# Side-chain mutations in a minibinder against mouse alpha-tocopherol transfer protein

Target, the protein's CRAL-TRIO domain: RPRSILGLLKAGYHGVLRSRDSTGSRVLIYRIAYWDPKVFTAYDVFRVSLITSELIVQEVETQRNGVKAIFDLEGWQVSHAFQITPSVAKKIAAVLTDSFPLKVRGIHLINEPVIFHAVFSMIKPFLTEKIKDRIHLHGNNYKSSMLQHFPDILPREYGGKEFSME

Starting binder, 87 residues: PSAQEIEDAKMLKSLLALIEILFYIIAKLRAKAKKMNDKKKAFEVLAFAKDSYAQLKIIKKNKNVKDVERLLKKVRKAIKEVLRLNN

Modelled complex:
Amino acid sequence: RPRSILGLLKAGYHGVLRSRDSTGSRVLIYRIAYWDPKVFTAYDVFRVSLITSELIVQEVETQRNGVKAIFDLEGWQVSHAFQITPSVAKKIAAVLTDSFPLKVRGIHLINEPVIFHAVFSMIKPFLTEKIKDRIHLHGNNYKSSMLQHFPDILPREYGGKEFSME
Amino acid sequence: PSAQEIEDAKMLKSLLALIEILFYIIAKLRAKAKKMNDKKKAFEVLAFAKDSYAQLKIIKKNKNVKDVERLLKKVRKAIKEVLRLNN
């Protein structure tokens, strides 16, 4: 159903890379292009991240080494930006600062639009310095810098050699 | 400063960033209005965008939280109308 968070997962919004990175972290991908803001709220999108985190936290290596997240912001619309209020931004920051037993070791943003810097500024006041230091904005010409962070594990659509995430 | 005062300052910084998002959106509405074929609707959207921009400049200077919330509601409603035209 369109309002079920299962619809977000089926649409391809979120995925887990097959391989861990060089530090042993599990790598998650989120694709804004597959989030229809007329069907799903920012709360629904947020819940998807929490549910998948609950599943992978069961892995001993994930508990030890944490996770890294890749946000592909291609397809960002004005209606996505309006879903992010200061209250939502505070909740996002709370998750990133250890509100559950999942260590966030890196956050990588690609294809971010100009307006995203303002959206990030809504979240930033609630972040710790530790988490802010783990956030990397790669821009539209992201493949070279992303390969430096994830040399052997990226799917082909993100400049790697691994098979597609479908 | 108290823990509440620190939290209030963080919330204010976040609200100021929302004001910048509203400026961006008003600029998009203005640009859309200039390209619309329906000239009556284009005039209405352009007038709304011009008025919203003026209000937002005043709100940014005064940092009035309630006025940000009021304008946000109006802009959200206008965006739903304009974005239907993008689909």
């Amino acid at each position: 159903r369109p309002r079920s968070i299962l619809g977000l997962l089926k649409a391809g919004y979120h995925g887990v890379l097959r391989s861990r990175d060089s530090t042993g972290s599990r790598v998650l991908i989120y694709r804004i292009a597959y989030w229809d803001p007329k069907v799903f709220t920012a709360y629904d999108v947020f819940r998807v991240s929490l549910i998948t985190s609950e599943l992978i936290v069961q892995e001993v290596e994930t508990q030890r080494n944490g996770v890294k997240a890749i946000f592909d912001l291609e397809g960002w619309q004005v209606s996505h930006a309006f879903q992010i209020t200061p209250s939502v931004a505070k909740k996002i920051a709370a998750v990133l600062t250890d509100s559950f037993p999942l260590k966030v070791r890196g956050i990588h943003l690609i294809n971010e639009p100009v307006i995203f810097h303002a959206v990030f500024s809504m979240i930033k006041p609630f972040l710790t310095e530790k988490i802010k230091d783990r956030i990397h904005l790669h821009g539209n010409n992201y493949k070279s810098s992303m390969l430096q962070h994830f040399p052997d594990i990226l799917p082909r659509e993100y400049g790697g050699k691994e098979f597609s995430m479908e | 400063p108290s823990a509440q005062e620190i939290e209030d300052a963080k919330m204010l910084k976040s609200l100021l960033a929302l004001i910048e998002i509203l400026f961006y959106i008003i600029a998009k509405l203005r640009a859309k209005a200039k390209k619309m074929n329906d000239k009556k609707k284009a005039f209405e959207v352009l007038a709304f965008a011009k008025d919203s921009y003026a209000q937002l400049k005043i709100i940014k200077k005064n940092k009035n939280v309630k006025d940000v919330e009021r304008l946000l509601k109006k802009v959200r409603k206008a965006i739903k109308e304009v974005l239907r035209l993008n689909n």

The site was a largely nonpolar, helical surface. Binder helix 1 lay across target Pro86, Ile115, Ala118, Met122, Pro125 and Phe126, with binder Glu7 forming a salt bridge to target Lys90. Binder helix 3 covered target Phe82.

All structures and binding effects here were computed, not measured. Each variant was made from, and compared with, the best design so far, called the reference.

## 1. Ile25 to Phe

Binder Ile25, on helix 1, touched target Val78 and Phe82. With Phe in its place, the variant scored about level with the reference and was not kept. The ring also reached target Ala81, but binder Val75 lost contact with Phe82, so gain and loss may have cancelled.

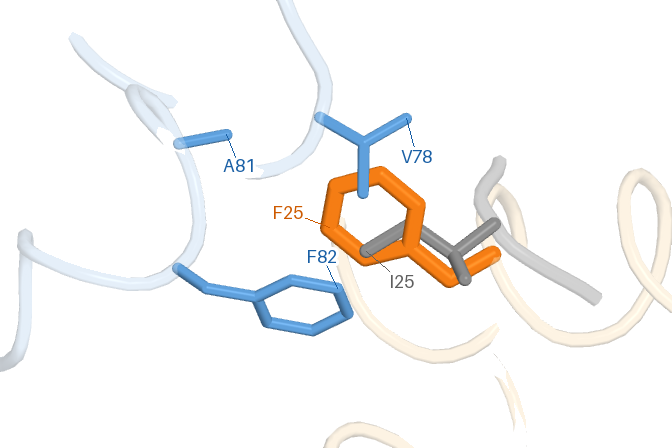
Ile25 to Phe, with the old side chain gray, the new one orange, and target Val78, Ala81 and Phe82 blue. Each close-up shows one of several predicted models, with close polar atoms joined by dashes; some don't hold up in repeat predictions, and the text doesn't count them.

## 2. Arg76 to Glu and Leu83 to Gln

On binder helix 3, Arg76 lay against target Phe82 and hydrogen-bonded to its backbone, while Leu83 had no consistent target contact. The variant was predicted to bind far worse. It could not be placed reliably on the target. Glu cannot donate Arg's hydrogen bond, a plausible cost, although Gln83 may have contributed.

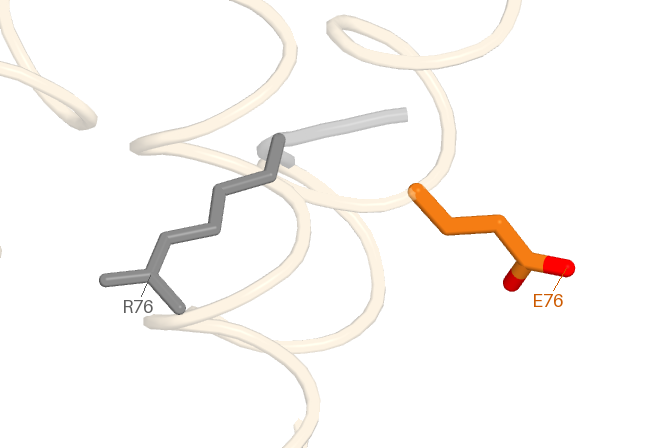
Arg76 to Glu, with the old binder overlaid on the new pose and no target residue near enough to draw.

## 3. Leu15 to Gln

Leu15, on binder helix 1, only grazed target Pro86. Changing it to Gln was computed to be strongly unfavorable, and the binding mode became uncertain. So marginal a contact did not explain so large an effect.

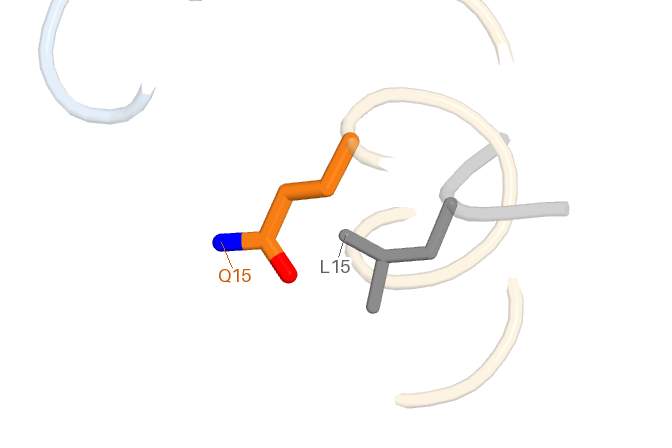
Leu15 to Gln, with the old binder overlaid on the new pose and no target residue within drawing range.

## 4. Leu18 to Phe and Leu22 to Met

Binder Leu18 sat against target Pro86 and Met122, and Leu22, a turn further along helix 1, brushed target Phe82. This pair scored far below the reference, with no dependable arrangement of the complex. A rigid ring may have been too bulky at position 18, but neither mutation was tested alone.

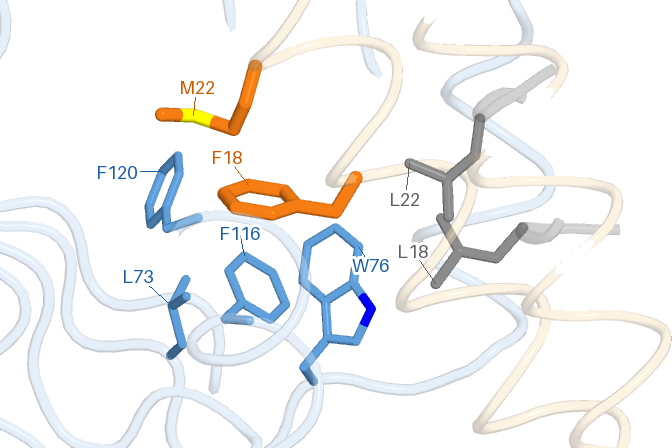
Leu18 to Phe and Leu22 to Met, with the old binder overlaid on the new pose, beside target Leu73, Trp76, Phe116 and Phe120.

## 5. Ile21 to Val and Phe48 to Ile

Binder Ile21, on helix 1, contacted target Ile115, Ala118, Val119 and Met122. Phe48, on binder helix 2, had no lasting target contact. By the model, the variant was less likely to bind. The shorter Val retained only Ile115 and Ala118, and binder Leu72, Val75 and Arg76 stopped packing against target Phe82. New contacts elsewhere apparently did not compensate, and either mutation could have been responsible.

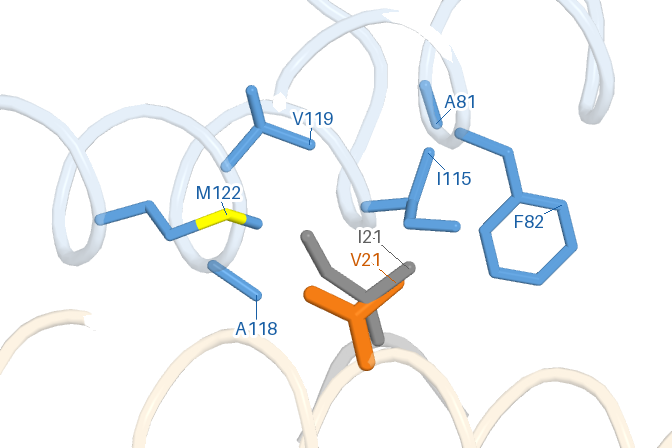
Ile21 to Val among target Ala81, Phe82, Ile115, Ala118, Val119 and Met122.

## 6. Ile21 to Trp

The same binder Ile21, on the target patch from Ile115 to Met122, was replaced by Trp. The result was inferior by the score. Trp kept Ile115 and Ala118 but exchanged Val119 and Met122 for Ala81 and Phe82. Binder Tyr24 lost target Ile115 and binder Ile25 lost target Val78, suggesting that the large ring disturbed its neighbors.

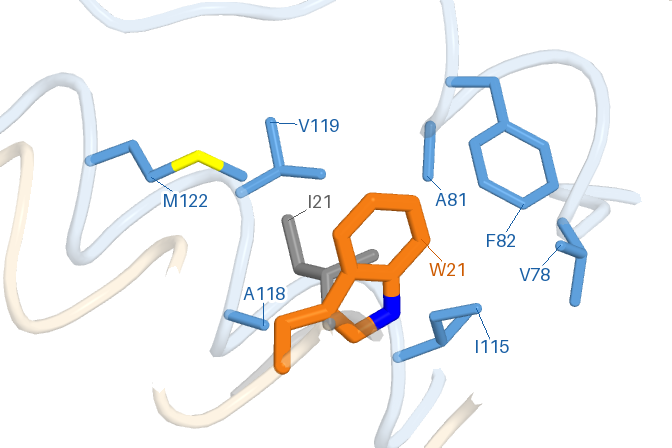
Ile21 to Trp with target Val78, Ala81, Phe82, Ile115, Ala118, Val119 and Met122.

## 7. Leu15 to Gln and Ile79 to Leu

Binder Leu15 lay at the edge of target Pro86, and Ile79, on binder helix 3, touched target Phe82. This variant was predicted to bind better and became the reference. Gln15 rested on Pro86, while Leu79 spanned target Val78 and Phe82. Binder Tyr24 also gained Val78, though binder Leu72 and Val75 left Phe82.

Since Gln15 alone had scored poorly, Leu79 made the difference from variant 3. Leu branches further from the backbone than Ile, which may have helped it fit this nonpolar patch.

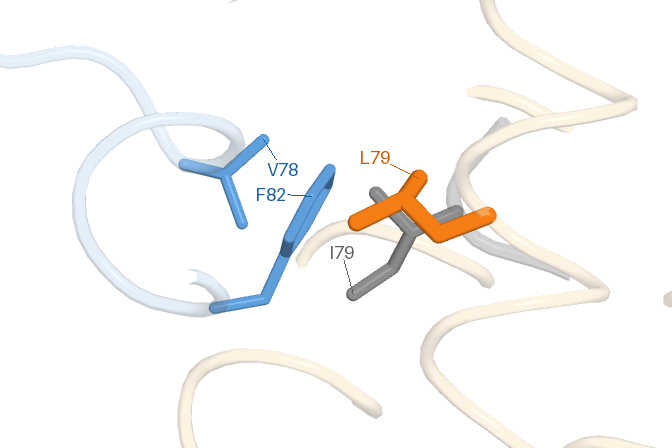
Ile79 to Leu beside target Val78 and Phe82.

## 8. Lys10 to Met and Lys13 to Asp

Both lysines of binder helix 1 leaned on target Pro125, and Lys10 also on Phe126. Replacing them made the design far less likely to bind, by the model, and left its position unresolved. Lysine's long hydrocarbon stem can cover a ring in a way that short, charged Asp cannot. That may have mattered, though Met10's share was unknown.

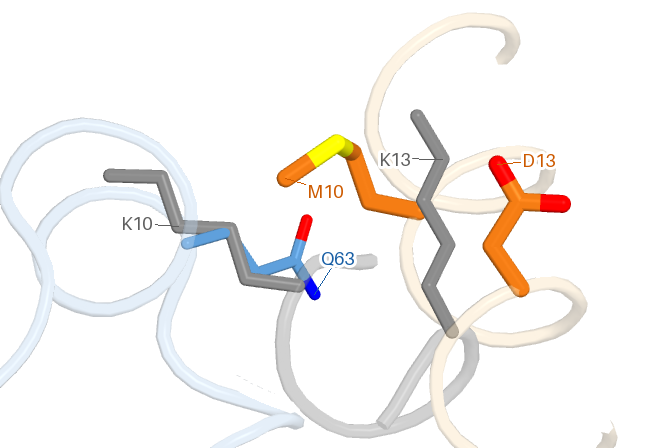
Lys10 to Met and Lys13 to Asp, with the old binder overlaid on the new pose, near target Gln63.

## 9. Lys13 to Trp

Here only binder Lys13, the neighbor of target Pro125, changed. The variant scored far below the reference. Trp still touched Pro125, and binder Arg76 gained a hydrogen bond to the backbone of target Phe82, so the contacts did not account for the drop.

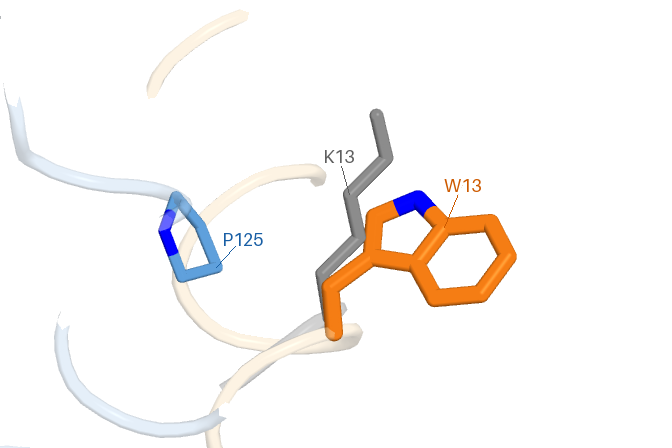
Lys13 to Trp next to target Pro125.

## 10. Ala17 to Gly

Binder Ala17, on helix 1, nestled against target Ser121 and Met122. With Gly, predicted binding was essentially unchanged, and the reference stood. Gly only skimmed those residues and Ala118. Helix 1 lost contacts with target Val78 and Pro86 while helix 3 gained some with Phe82 and Thr85, perhaps an even trade.

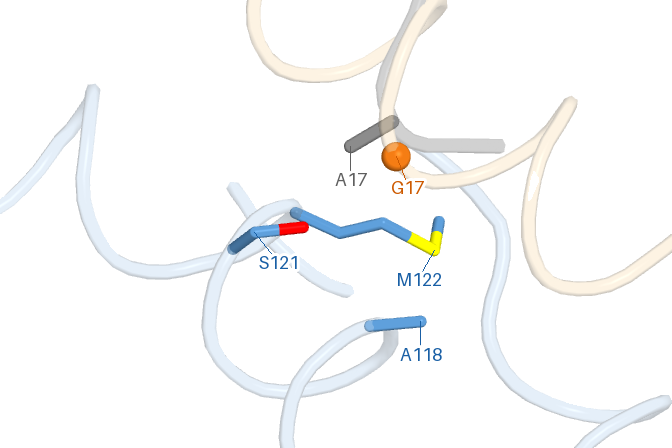
Ala17 to Gly facing target Ala118, Ser121 and Met122.

## 11. Ser14 to Ala and Gln15 to Leu

Binder Ser14 touched target Pro86, Met122 and Phe126 and hydrogen-bonded to the Met122 backbone. Binder Gln15 also met Pro86. The double mutation was computed to be highly unfavorable. Ala kept the packing but had no hydroxyl for the hydrogen bond, Leu15 scarcely reached Pro86, and binder Tyr24 lost target Val78. The missing bond was a likely cost, though inseparable from the change at position 15.

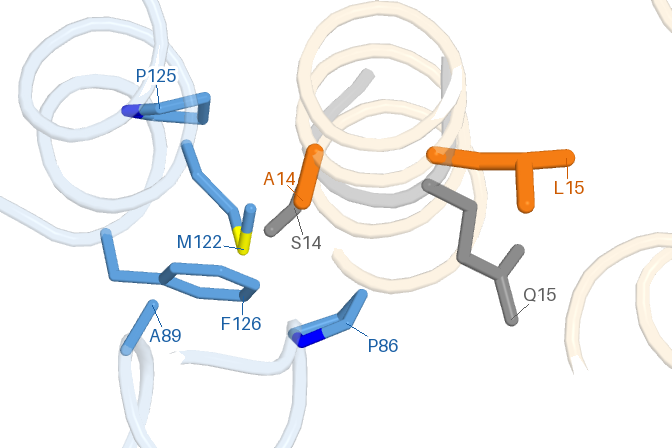
Ser14 to Ala and Gln15 to Leu with target Pro86, Ala89, Met122, Pro125 and Phe126.

## 12. Lys10 to Val and Gln15 to Asp

Binder Lys10 covered target Pro125 and Phe126, and binder Gln15 covered Pro86. The variant was far inferior by the score, and no trustworthy pose emerged. Both replacements are shorter and less suited to a helix, so either may have weakened helix 1 or its packing.

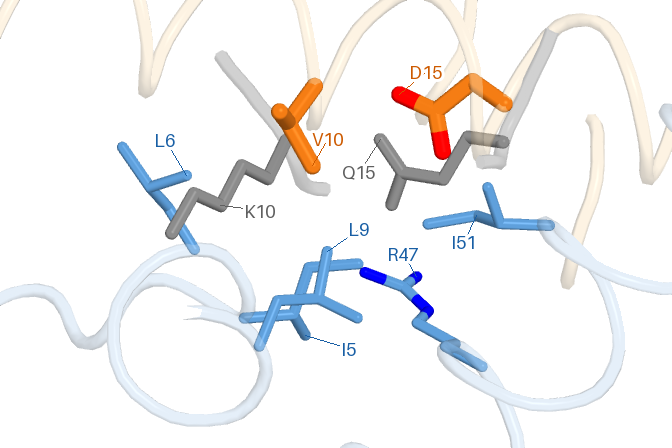
Lys10 to Val and Gln15 to Asp, with the old binder overlaid on the new pose, near target Ile5, Leu6, Leu9, Arg47 and Ile51.

## 13. Leu18 to Ile

Binder Leu18, against target Pro86 and Met122, was exchanged for its isomer. The variant scored slightly above the reference and replaced it. Ile held both contacts, while binder Ile21 lost target Val119. A subtly better fit at the same size was possible, but the contacts showed no clear cause.

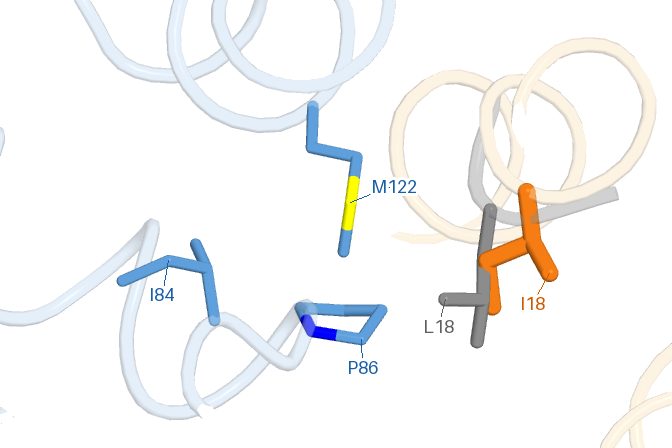
Leu18 to Ile with target Ile84, Pro86 and Met122.

## 14. Lys13 to Glu

This mutation reversed the charge of binder Lys13, which lay on target Pro125. It was computed to be about neutral and was not carried forward. Glu preserved the contact. Together with the Asp and Trp variants, this suggested that a fairly long, slim side chain mattered more here than the sign of its charge.

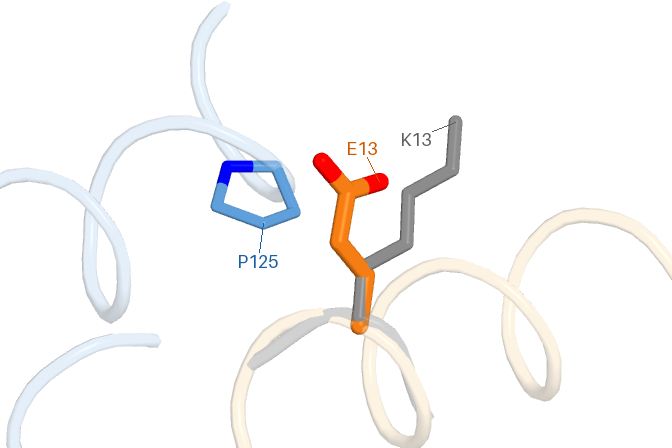
Lys13 to Glu beside target Pro125.

## 15. Tyr24 to Leu and Arg76 to Met

Tyr24, on binder helix 1, bridged target Val78 and Ile115, and binder Arg76 lay on target Phe82. The variant was predicted to bind much worse. Leu24 touched target Val114 and Ile115, Met76 touched Val78 and Phe82, and binder Ile25 shifted from Phe82 to Val78. Nonpolar contact alone was apparently insufficient. The Tyr ring or Arg's polar tip may have mattered, but the pair did not distinguish them.

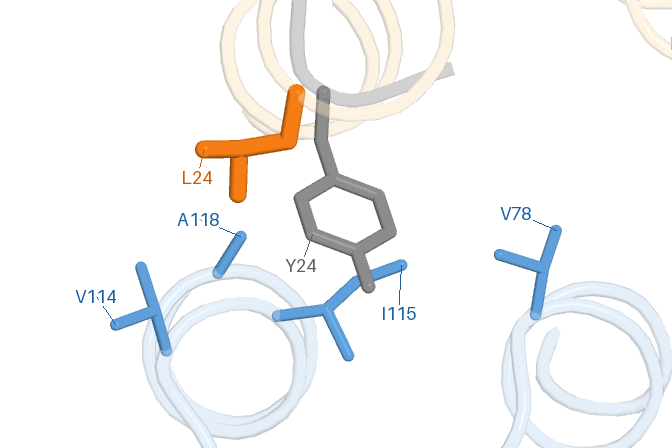
Tyr24 to Leu among target Val78, Val114, Ile115 and Ala118.

## 16. Ile21 to Val and Ile25 to Phe

In the reference, binder Ile21 touched target Ala118 and Met122, and binder Ile25 touched only Phe82. The variant was superior by the score and became the reference. Val21 kept just Ala118, whereas Phe25 spread over target Val78, Ala81 and Phe82.

On the starting design, Phe25 had been neutral and Val21 had belonged to a lower-scoring pair. The smaller residue may have let the ring settle one helical turn away, or the mutations adopted in between may have changed what fitted.

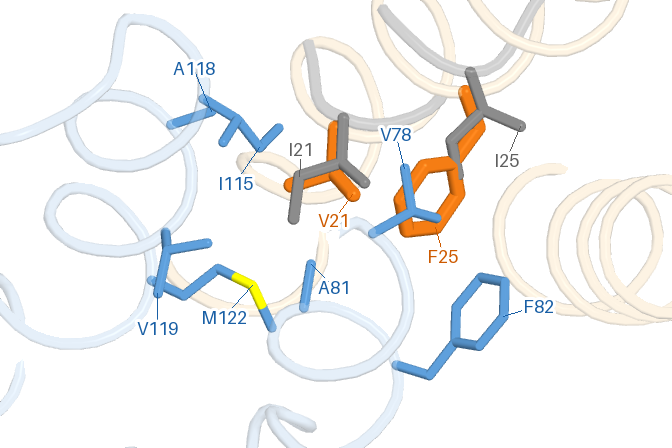
Ile21 to Val and Ile25 to Phe with target Val78, Ala81, Phe82, Ile115, Ala118, Val119 and Met122.

## The best design and what the predictions favored

Variant 16 was the best overall and was predicted to bind far better than the start. It carried Leu15 to Gln, Leu18 to Ile, Ile21 to Val, Ile25 to Phe and Ile79 to Leu.

Final binder: PSAQEIEDAKMLKSQLAIIEVLFYFIAKLRAKAKKMNDKKKAFEVLAFAKDSYAQLKIIKKNKNVKDVERLLKKVRKALKEVLRLNN

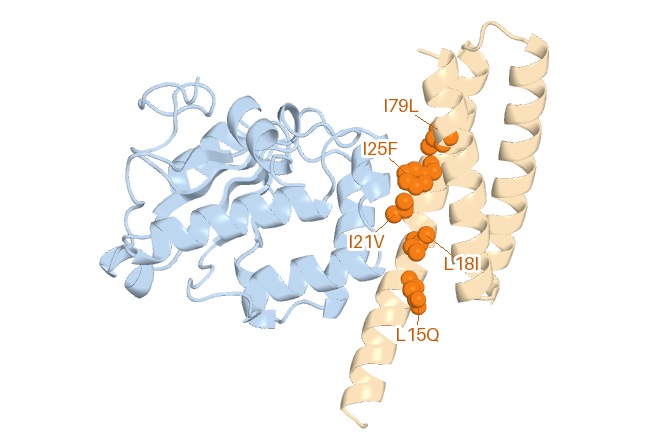
The final complex, with the target pale blue, the binder pale orange and side chains that differ from the start as orange spheres.

The predictions favored nonpolar cover of target Val78 and Phe82 by binder Phe25 and Leu79, flanked by Tyr24 on target Ile115 and Arg76 on Phe82. Modest aliphatic side chains suited binder positions 18 and 21, facing target Pro86, Met122 and Ala118. Context mattered: Val21 was favored in the company of Phe25, and Gln15 in that of Leu79.

The best design also retained binder Ser14's hydrogen bond to target Met122, Lys10 on target Pro125 and Phe126, and the untested Glu7 salt bridge. Binder position 13 tolerated Lys or Glu, and position 17 Ala or Gly.

The predictions argued against Trp at binder position 13 or 21. With less certainty, because the mutations came in pairs, they also disfavored Phe at 18, Asp at 13 or 15, and replacing Lys10, Ser14, Tyr24 or Arg76.